User: The target is the phage gp6-like head-tail connector protein from Paracoccus.

Target sequence: MIISLGEMRDDLRVTSDAEDAQILSYMQAAQSMIEGWIGRPVYRSIEDLPLVGAPDYDPYQIVADGAIVVALKKLVNSMYDEERGASGSTSEDAVPPASVRALLARYRVFYRLPVVPISGVL

Starting nanobody: QVQLVESGGGLVQAGGSLRLSCAASGFTVSKHLMAWFRRAPGKEREFVAYIDSTSGSTEYTDSVKGRFTISRDHAKNTVSLQMNSLRPEDTAVYYCAKFSPYPGDNSTYWGQGTRVTVSA

Here is the predicted structure of the unmutated complex.
């Protein structure tokens, strides 16, 4: 996670530990939505980045900055508030809200460069 | 079918060590956030530790930091909790949990639990 469970509880203003599993579930869903939207894995710090040659290395991997952290917090707050609002609405769409998309716009990768073998090219 | 089966619980004296294991089937543990929670007698289930699917980063509840280590084994498709310097307060049923990696999916799957008893 790019922030701790404790930091997320503080942002939500939650004083009870009864919801920790639910909050952790929201954090995982929110991070998956961000990574899916921008097309890149996101890490907490430069020390967490996989080295070149590691099995989980991705040439588009990035370190979270303040905008990505705010995006995650907004998504978790939205999930937390929606559950409490008893709306019955569930998101079947993996598209983030417009305010979150604006925060993430500069990080999006729409196209990954293919590896093309040079031999045999005419 | 997601299944989580915990093992390695038992009776141990204070200061001792145990290694819990969570065997997963129906999914790949390295693709998921995996966690350990525990429930002491008469208490609610509390967070112990997690390992992140993307970074492999870990987080621990304060009472276990420096004593417990969560890890995963991709070849065995398992998550483990190494518990050192055990205290009577660590007595609980320990549960393995799997969190969905899919956008907007907040479902959580739980194992049946393994009992840990730490005697004074």
């Amino acid at each position: 996670m790019i922030i701790s469970l404790g930091e997320m509880r503080d942002d939500l203003r939650v004083t009870s530990d009864a919801e920790d599993a639910q909050i952790l579930s929201y954090m995982q869903a929110a991070q998956s939505m961000i990574e899916g939207w921008i097309g890149r894995p996101v890490y907490r710090s430069i020390e967490d980045l996989p080295l070149v040659g590691a099995p989980d290395y991705d040439p588009y991997q990035i370190v979270a900055d303040g905008a990505i952290v705010v995006a995650l917090k907004k998504l978790v707050n939205s999930m937390y508030d929606e559950e409490r609002g008893a709306s019955g609405s569930t998101s079947e769409d993996a598209v983030p809200p417009a305010s979150v998309r604006a925060l993430l716009a500069r990080y999006r990768v729409f196209y990954r460069l293919p590896v093309v073998p040079i031999s045999g090219v005419l | 079918q997601v299944q989580l089966v915990e093992s390695g619980g038992g009776l141990v004296q204070a200061g001792g060590s145990l290694r819990l294991s969570c065997a997963a089937s129906g999914f790949t543990v390295s693709k998921h956030l995996m966690a350990w929670f525990r429930r002491a007698p008469g208490k609610e289930r509390e967070f112990v530790a997690y390992i992140d699917s993307t970074s492999g980063s870990t987080e621990y509840t304060d009472s276990v930091k420096g004593r417990f280590t969560i890890s995963r084994d991709h070849a065995k498709n398992t998550v483990s909790l190494q518990m050192n310097s055990l205290r009577p307060e660590d007595t609980a049923v320990y549960y393995c949990a799997k969190f969905s990696p899919y956008p907007g999916d907040n479902s959580t799957y739980w194992g049946q639990g393994t009992r840990v008893t730490v005697s004074a």

All structures and binding effects here are computed predictions, not measurements.

Numbering each chain sequentially, binder D52 in CDR2 hydrogen-bonds to the backbone of target M1. Would D52W be considered an affinity-maturing mutation?

Reply: No, predicted affinity stays about flat, so the parent sequence is kept. Tryptophan trades the hydrogen bond for packing against target M1, Q28 and Q31, while binder L33 loses M1. The gains and losses probably cancel.

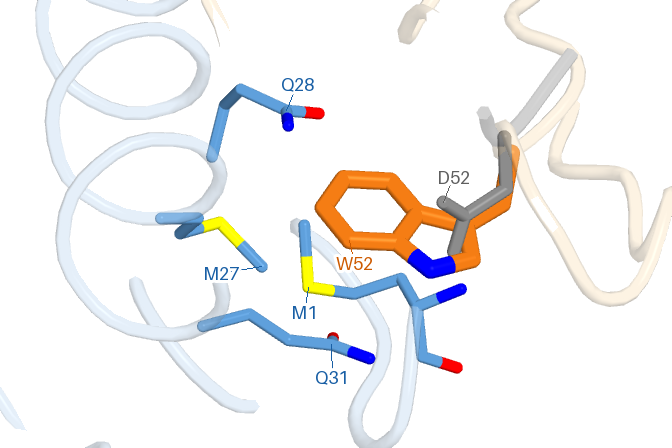
D52W beside target M1, Q28 and Q31, with the old side chain gray, the new one orange and target residues blue. Each close-up shows one of several predicted models, with close polar atoms joined by dashes; the discussion ignores those that don't recur across predictions.

User: Binder E59 in CDR2 rests against target S4 and L5 and hydrogen-bonds to the L5 backbone. How does E59Y change predicted affinity?

Reply: It falls. No reliable binding pose emerges, but a bulky aromatic ring plausibly cannot reproduce glutamate's bond to the backbone.

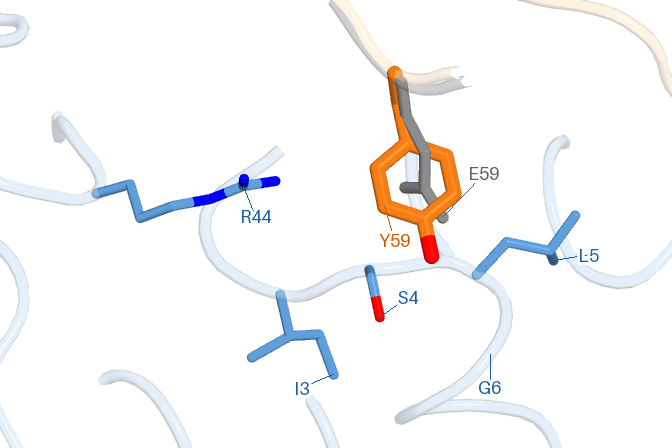
E59Y overlaid on the parent's pose, near target S4 and L5.

User: Binder F99 in CDR3 lies against target A21, L24 and S25. Rate F99M for binding.

Reply: Very harmful, most likely, and the complex cannot be modelled with confidence. Methionine is hydrophobic too, but this helical patch may need the broad, rigid face of a ring.

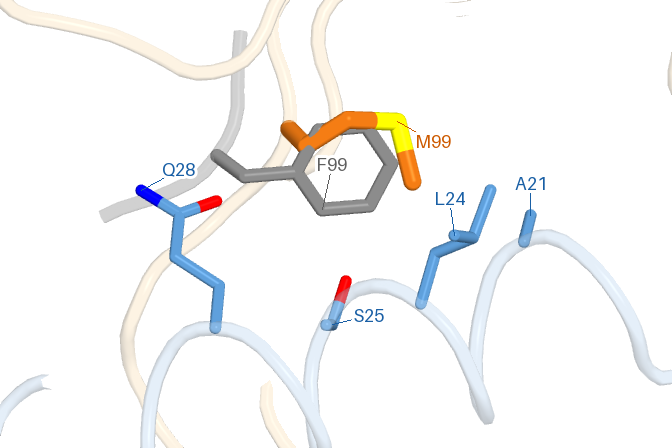
F99M with target A21, L24, S25 and Q28.

User: Binder Y102 in CDR3 only grazes target A29 and S32. Would Y102N mature affinity?

Reply: Yes, predicted affinity improves, and this design becomes the parent sequence. Asparagine merely brushes target S32, so the contacts do not explain the gain. A small polar residue may simply suit the loop better than a little-used ring.

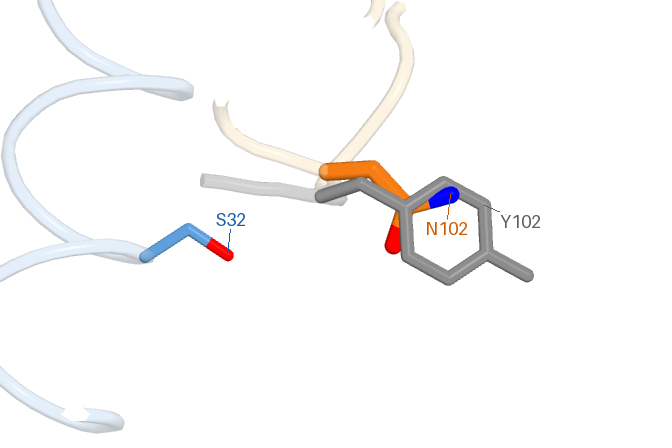
Y102N next to target S32.

User: Describe the effect of D52I, which replaces the binder aspartate bonded to target M1.

Reply: Predicted affinity falls. Isoleucine hardly reaches M1, and binder P103 loses target M33, although binder E44 picks up target A18. Unlike tryptophan, isoleucine seems to give up the hydrogen bond without enough packing in return.

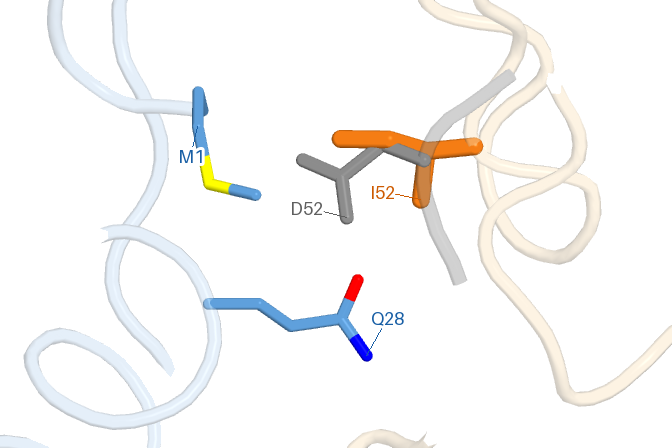
D52I with target M1 and Q28.

User: How would you rate E59V, at the binder glutamate that holds target S4 and L5?

Reply: Strongly harmful, by prediction, with no dependable pose to inspect. Valine is short and its side chain cannot hydrogen-bond, so it presumably forfeits the link to the L5 backbone.

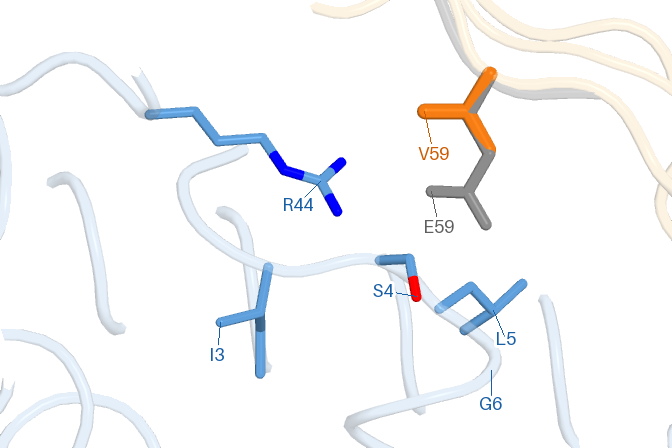
E59V superimposed on the parent's pose, beside target S4 and L5.

User: Binder P103 in CDR3 sits against target S32 and M33. Is P103G affinity-maturing?

Reply: No, it sharply erodes predicted affinity, and the binder's placement becomes uncertain. Glycine removes the ring that both packs and stiffens the loop, and either loss could be responsible.

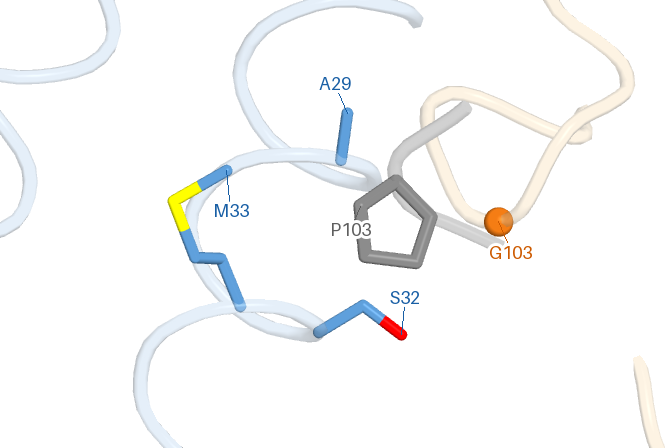
P103G laid onto the parent's pose, with target A29, S32 and M33.

User: Binder S57 in CDR2 lightly touches target D48. What happens to predicted affinity with S57L?

Reply: It drops, even though leucine now packs against target R44 and D48. Both are charged, and covering them with a hydrophobic side chain may cost more in lost hydration than the contact returns.

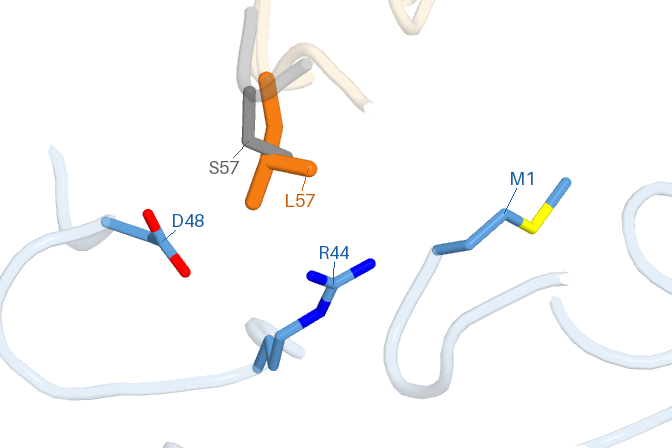
S57L with target M1, R44 and D48.

User: Binder T108 in CDR3 makes slight contact with target S25. Rate T108I.

Reply: Beneficial, according to the prediction, and it joins Y102N in the parent sequence. Isoleucine packs against target A21 and S25. Binder G104 gains a backbone-to-backbone hydrogen bond with target A29, and binder N106 settles against S25, while binder F99 loses A21. The larger nonpolar side chain probably helps seat CDR3 along the helix.

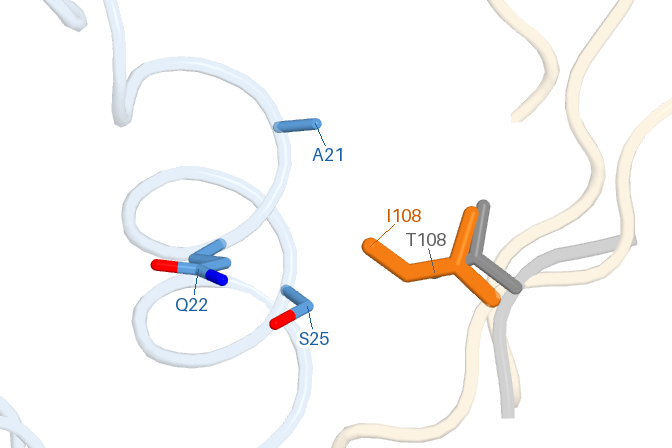
T108I beside target A21, Q22 and S25.

User: Would E59S mature affinity, putting a small polar residue where the binder bonds to target L5?

Reply: No, predicted affinity erodes badly. Serine keeps no consistent contact with the target, probably because it is too short. Binder G104 also loses its bond to target A29, and binder N106 its packing against target S25.

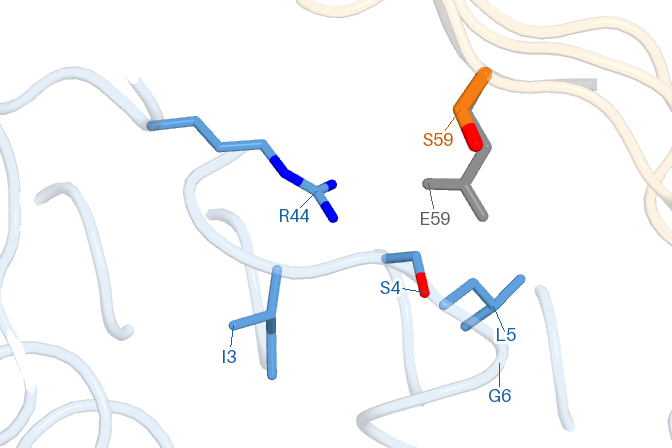
E59S with target I3, S4, L5 and G6.

User: Describe the change from E59N, at that same binder contact with target S4 and L5.

Reply: Predicted affinity falls steeply. Asparagine only skims those residues, and the same G104 and N106 contacts disappear, though binder F99 regains target A21. Polarity alone appears insufficient, and the site likely needs glutamate's reach, its charge or both.

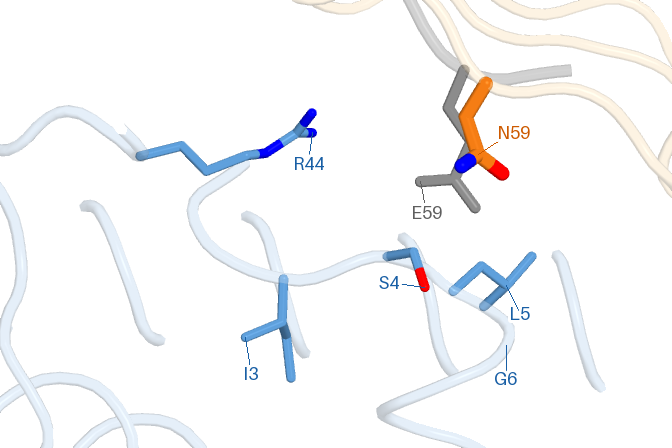
E59N near target S4, L5 and R44.

User: Binder A35 in CDR1 just reaches target L24. How does A35L rate?

Reply: Very harmful to predicted binding, with no trustworthy pose. Leucine might seem a natural partner for L24, but there may be room here for little more than alanine's methyl group.

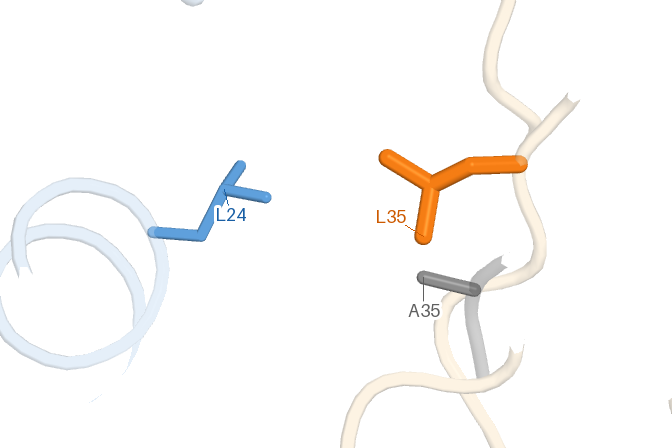
A35L next to target L24.

User: D52E keeps the charge of the binder residue bonded to target M1. Does it mature affinity?

Reply: No, it erodes predicted affinity. Glutamate retains the backbone hydrogen bond and adds packing against M1, so the contacts leave the decline unexplained. Fitting a longer, more flexible side chain into the same bond may carry a cost.

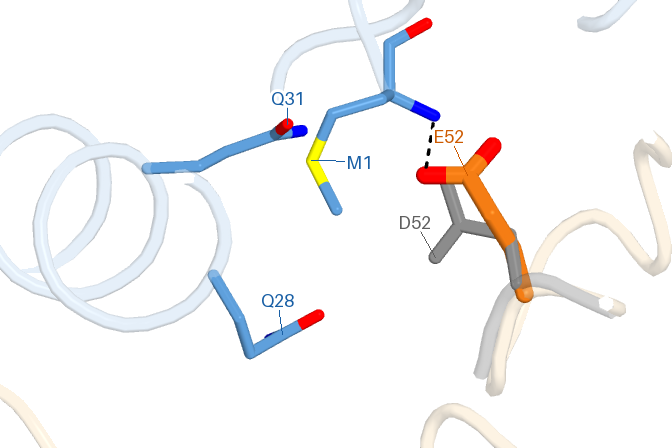
D52E with target M1, Q28 and Q31.

User: In the parent sequence, binder F99 contacts target L24 and S25. How does predicted affinity respond to F99V?

Reply: It falls a long way, and no convincing pose is found. With methionine and valine both faring poorly, the ring's size and shape seem to matter beyond hydrophobicity.

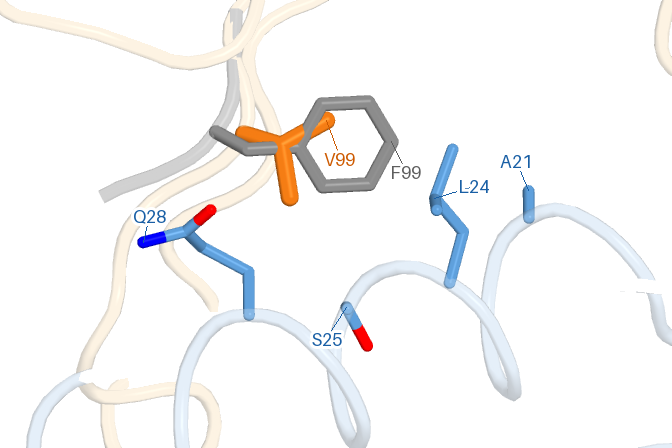
F99V overlaid on the parent's pose, near target A21, L24 and S25.

User: Binder S100 in CDR3 has a marginal contact with target Q28. Rate S100D.

Reply: It is expected to be severely harmful. Aspartate still only grazes Q28, but binder G104 loses its bond to target A29, and binder N106 stops packing against target S25 and Y26. Binder F99 regains target A21. The added charge or bulk may shift the loop off the helix.

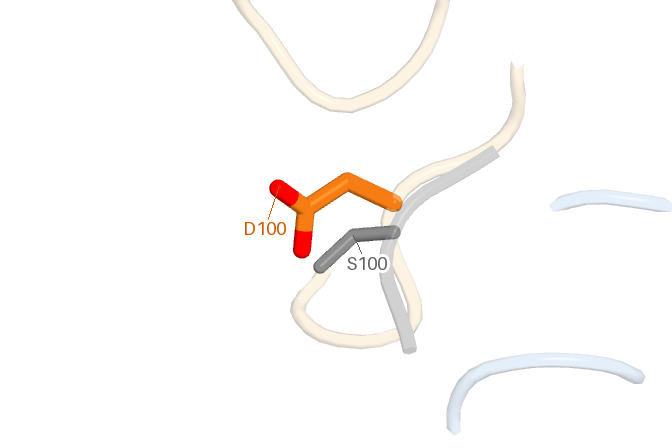
S100D, with no target residue close enough to be drawn.

User: Binder G104 in CDR3 bonds backbone to backbone with target A29. Would G104Y count as affinity-maturing?

Reply: No, predicted affinity is greatly reduced. Tyrosine packs against target M33 and A94, binder Y50 bonds to target R44, and binder P103 meets A29. However, the backbone bond goes, as does binder N106's packing against target S25. Glycine probably permits a close approach that the new contacts cannot replace.

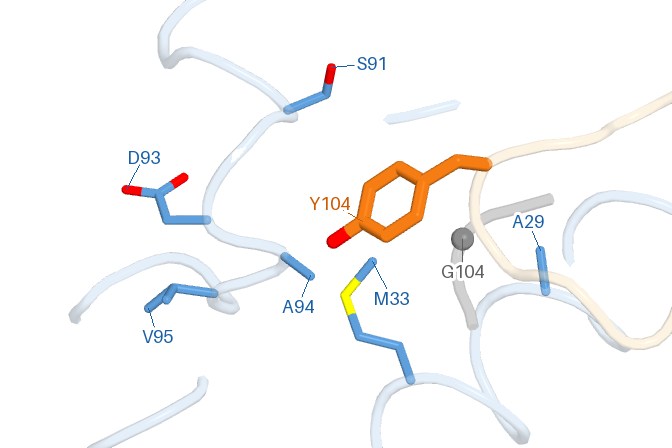
G104Y with target A29, M33 and A94.

User: Binder T54 in CDR2 leans on target Y43. Describe the effect of T54V.

Reply: Predicted affinity falls. Valine makes only glancing contact with target Y43 and D56. It resembles threonine in shape, so the missing hydroxyl may matter in these fairly polar surroundings.

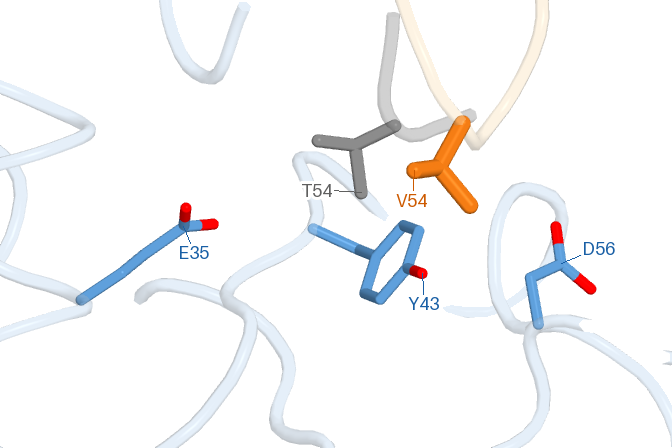
T54V beside target E35, Y43 and D56.

User: Binder N106 in CDR3 packs against target S25 and Y26, and its backbone hydrogen-bonds to S25. Rate N106V.

Reply: Beneficial, most likely, and it enters the parent sequence. Valine keeps the backbone bond and the Y26 contact but no longer packs against S25. With no added contact to explain the predicted gain, one possibility is that a nonpolar side chain better suits the Y26 ring.

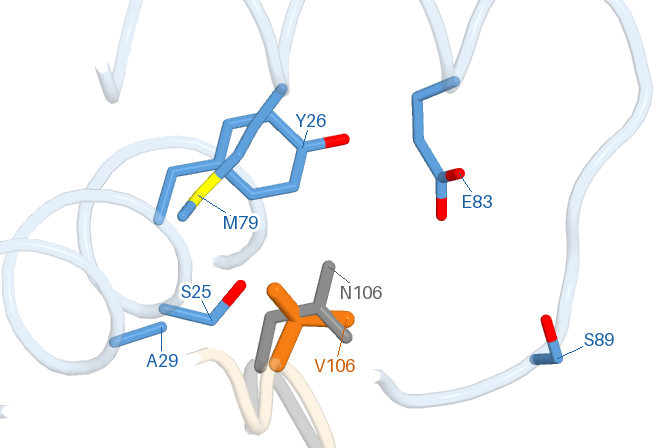
N106V with target S25, Y26, A29 and M79.

User: Which design is best overall, and what does this target want from a binder?

Reply: The best carries Y102N, T108I and N106V, and is predicted to bind far better than the start, with a confidently modelled interface.

Its sequence: QVQLVESGGGLVQAGGSLRLSCAASGFTVSKHLMAWFRRAPGKEREFVAYIDSTSGSTEYTDSVKGRFTISRDHAKNTVSLQMNSLRPEDTAVYYCAKFSPNPGDVSIYWGQGTRVTVSA

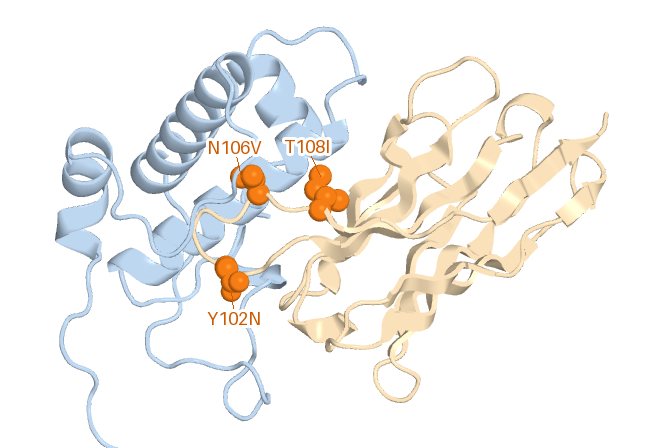
The whole final complex, with the target pale blue, the binder pale orange and side chains that differ from the start as orange spheres.

The predictions favor a CDR3 lying closely along the target helix from A21 to M33. On the binder, that means an aromatic ring at F99, a small neutral S100, asparagine over tyrosine at 102, proline at 103, glycine at 104, and branched nonpolar side chains at V106 and I108. The backbones of binder P101, G104 and V106 hydrogen-bond to target S32, A29 and S25, respectively.

At the target's N-terminus, they favor acidic side chains bonded to its backbone: binder E59 to L5, where every replacement tried does worse, and binder D52 to M1, where only tryptophan roughly matches it. Binder L33, F37, F47, Y50 and W110 pack around target M1, L5, D20, A21 and L24, though no mutation tests them.

The predictions argue against bulk at binder positions 35 and 104, aspartate at 100, and hydrophobic replacements for T54 and S57. Extra contact alone is a poor guide, especially when it covers charged residues or costs a backbone hydrogen bond.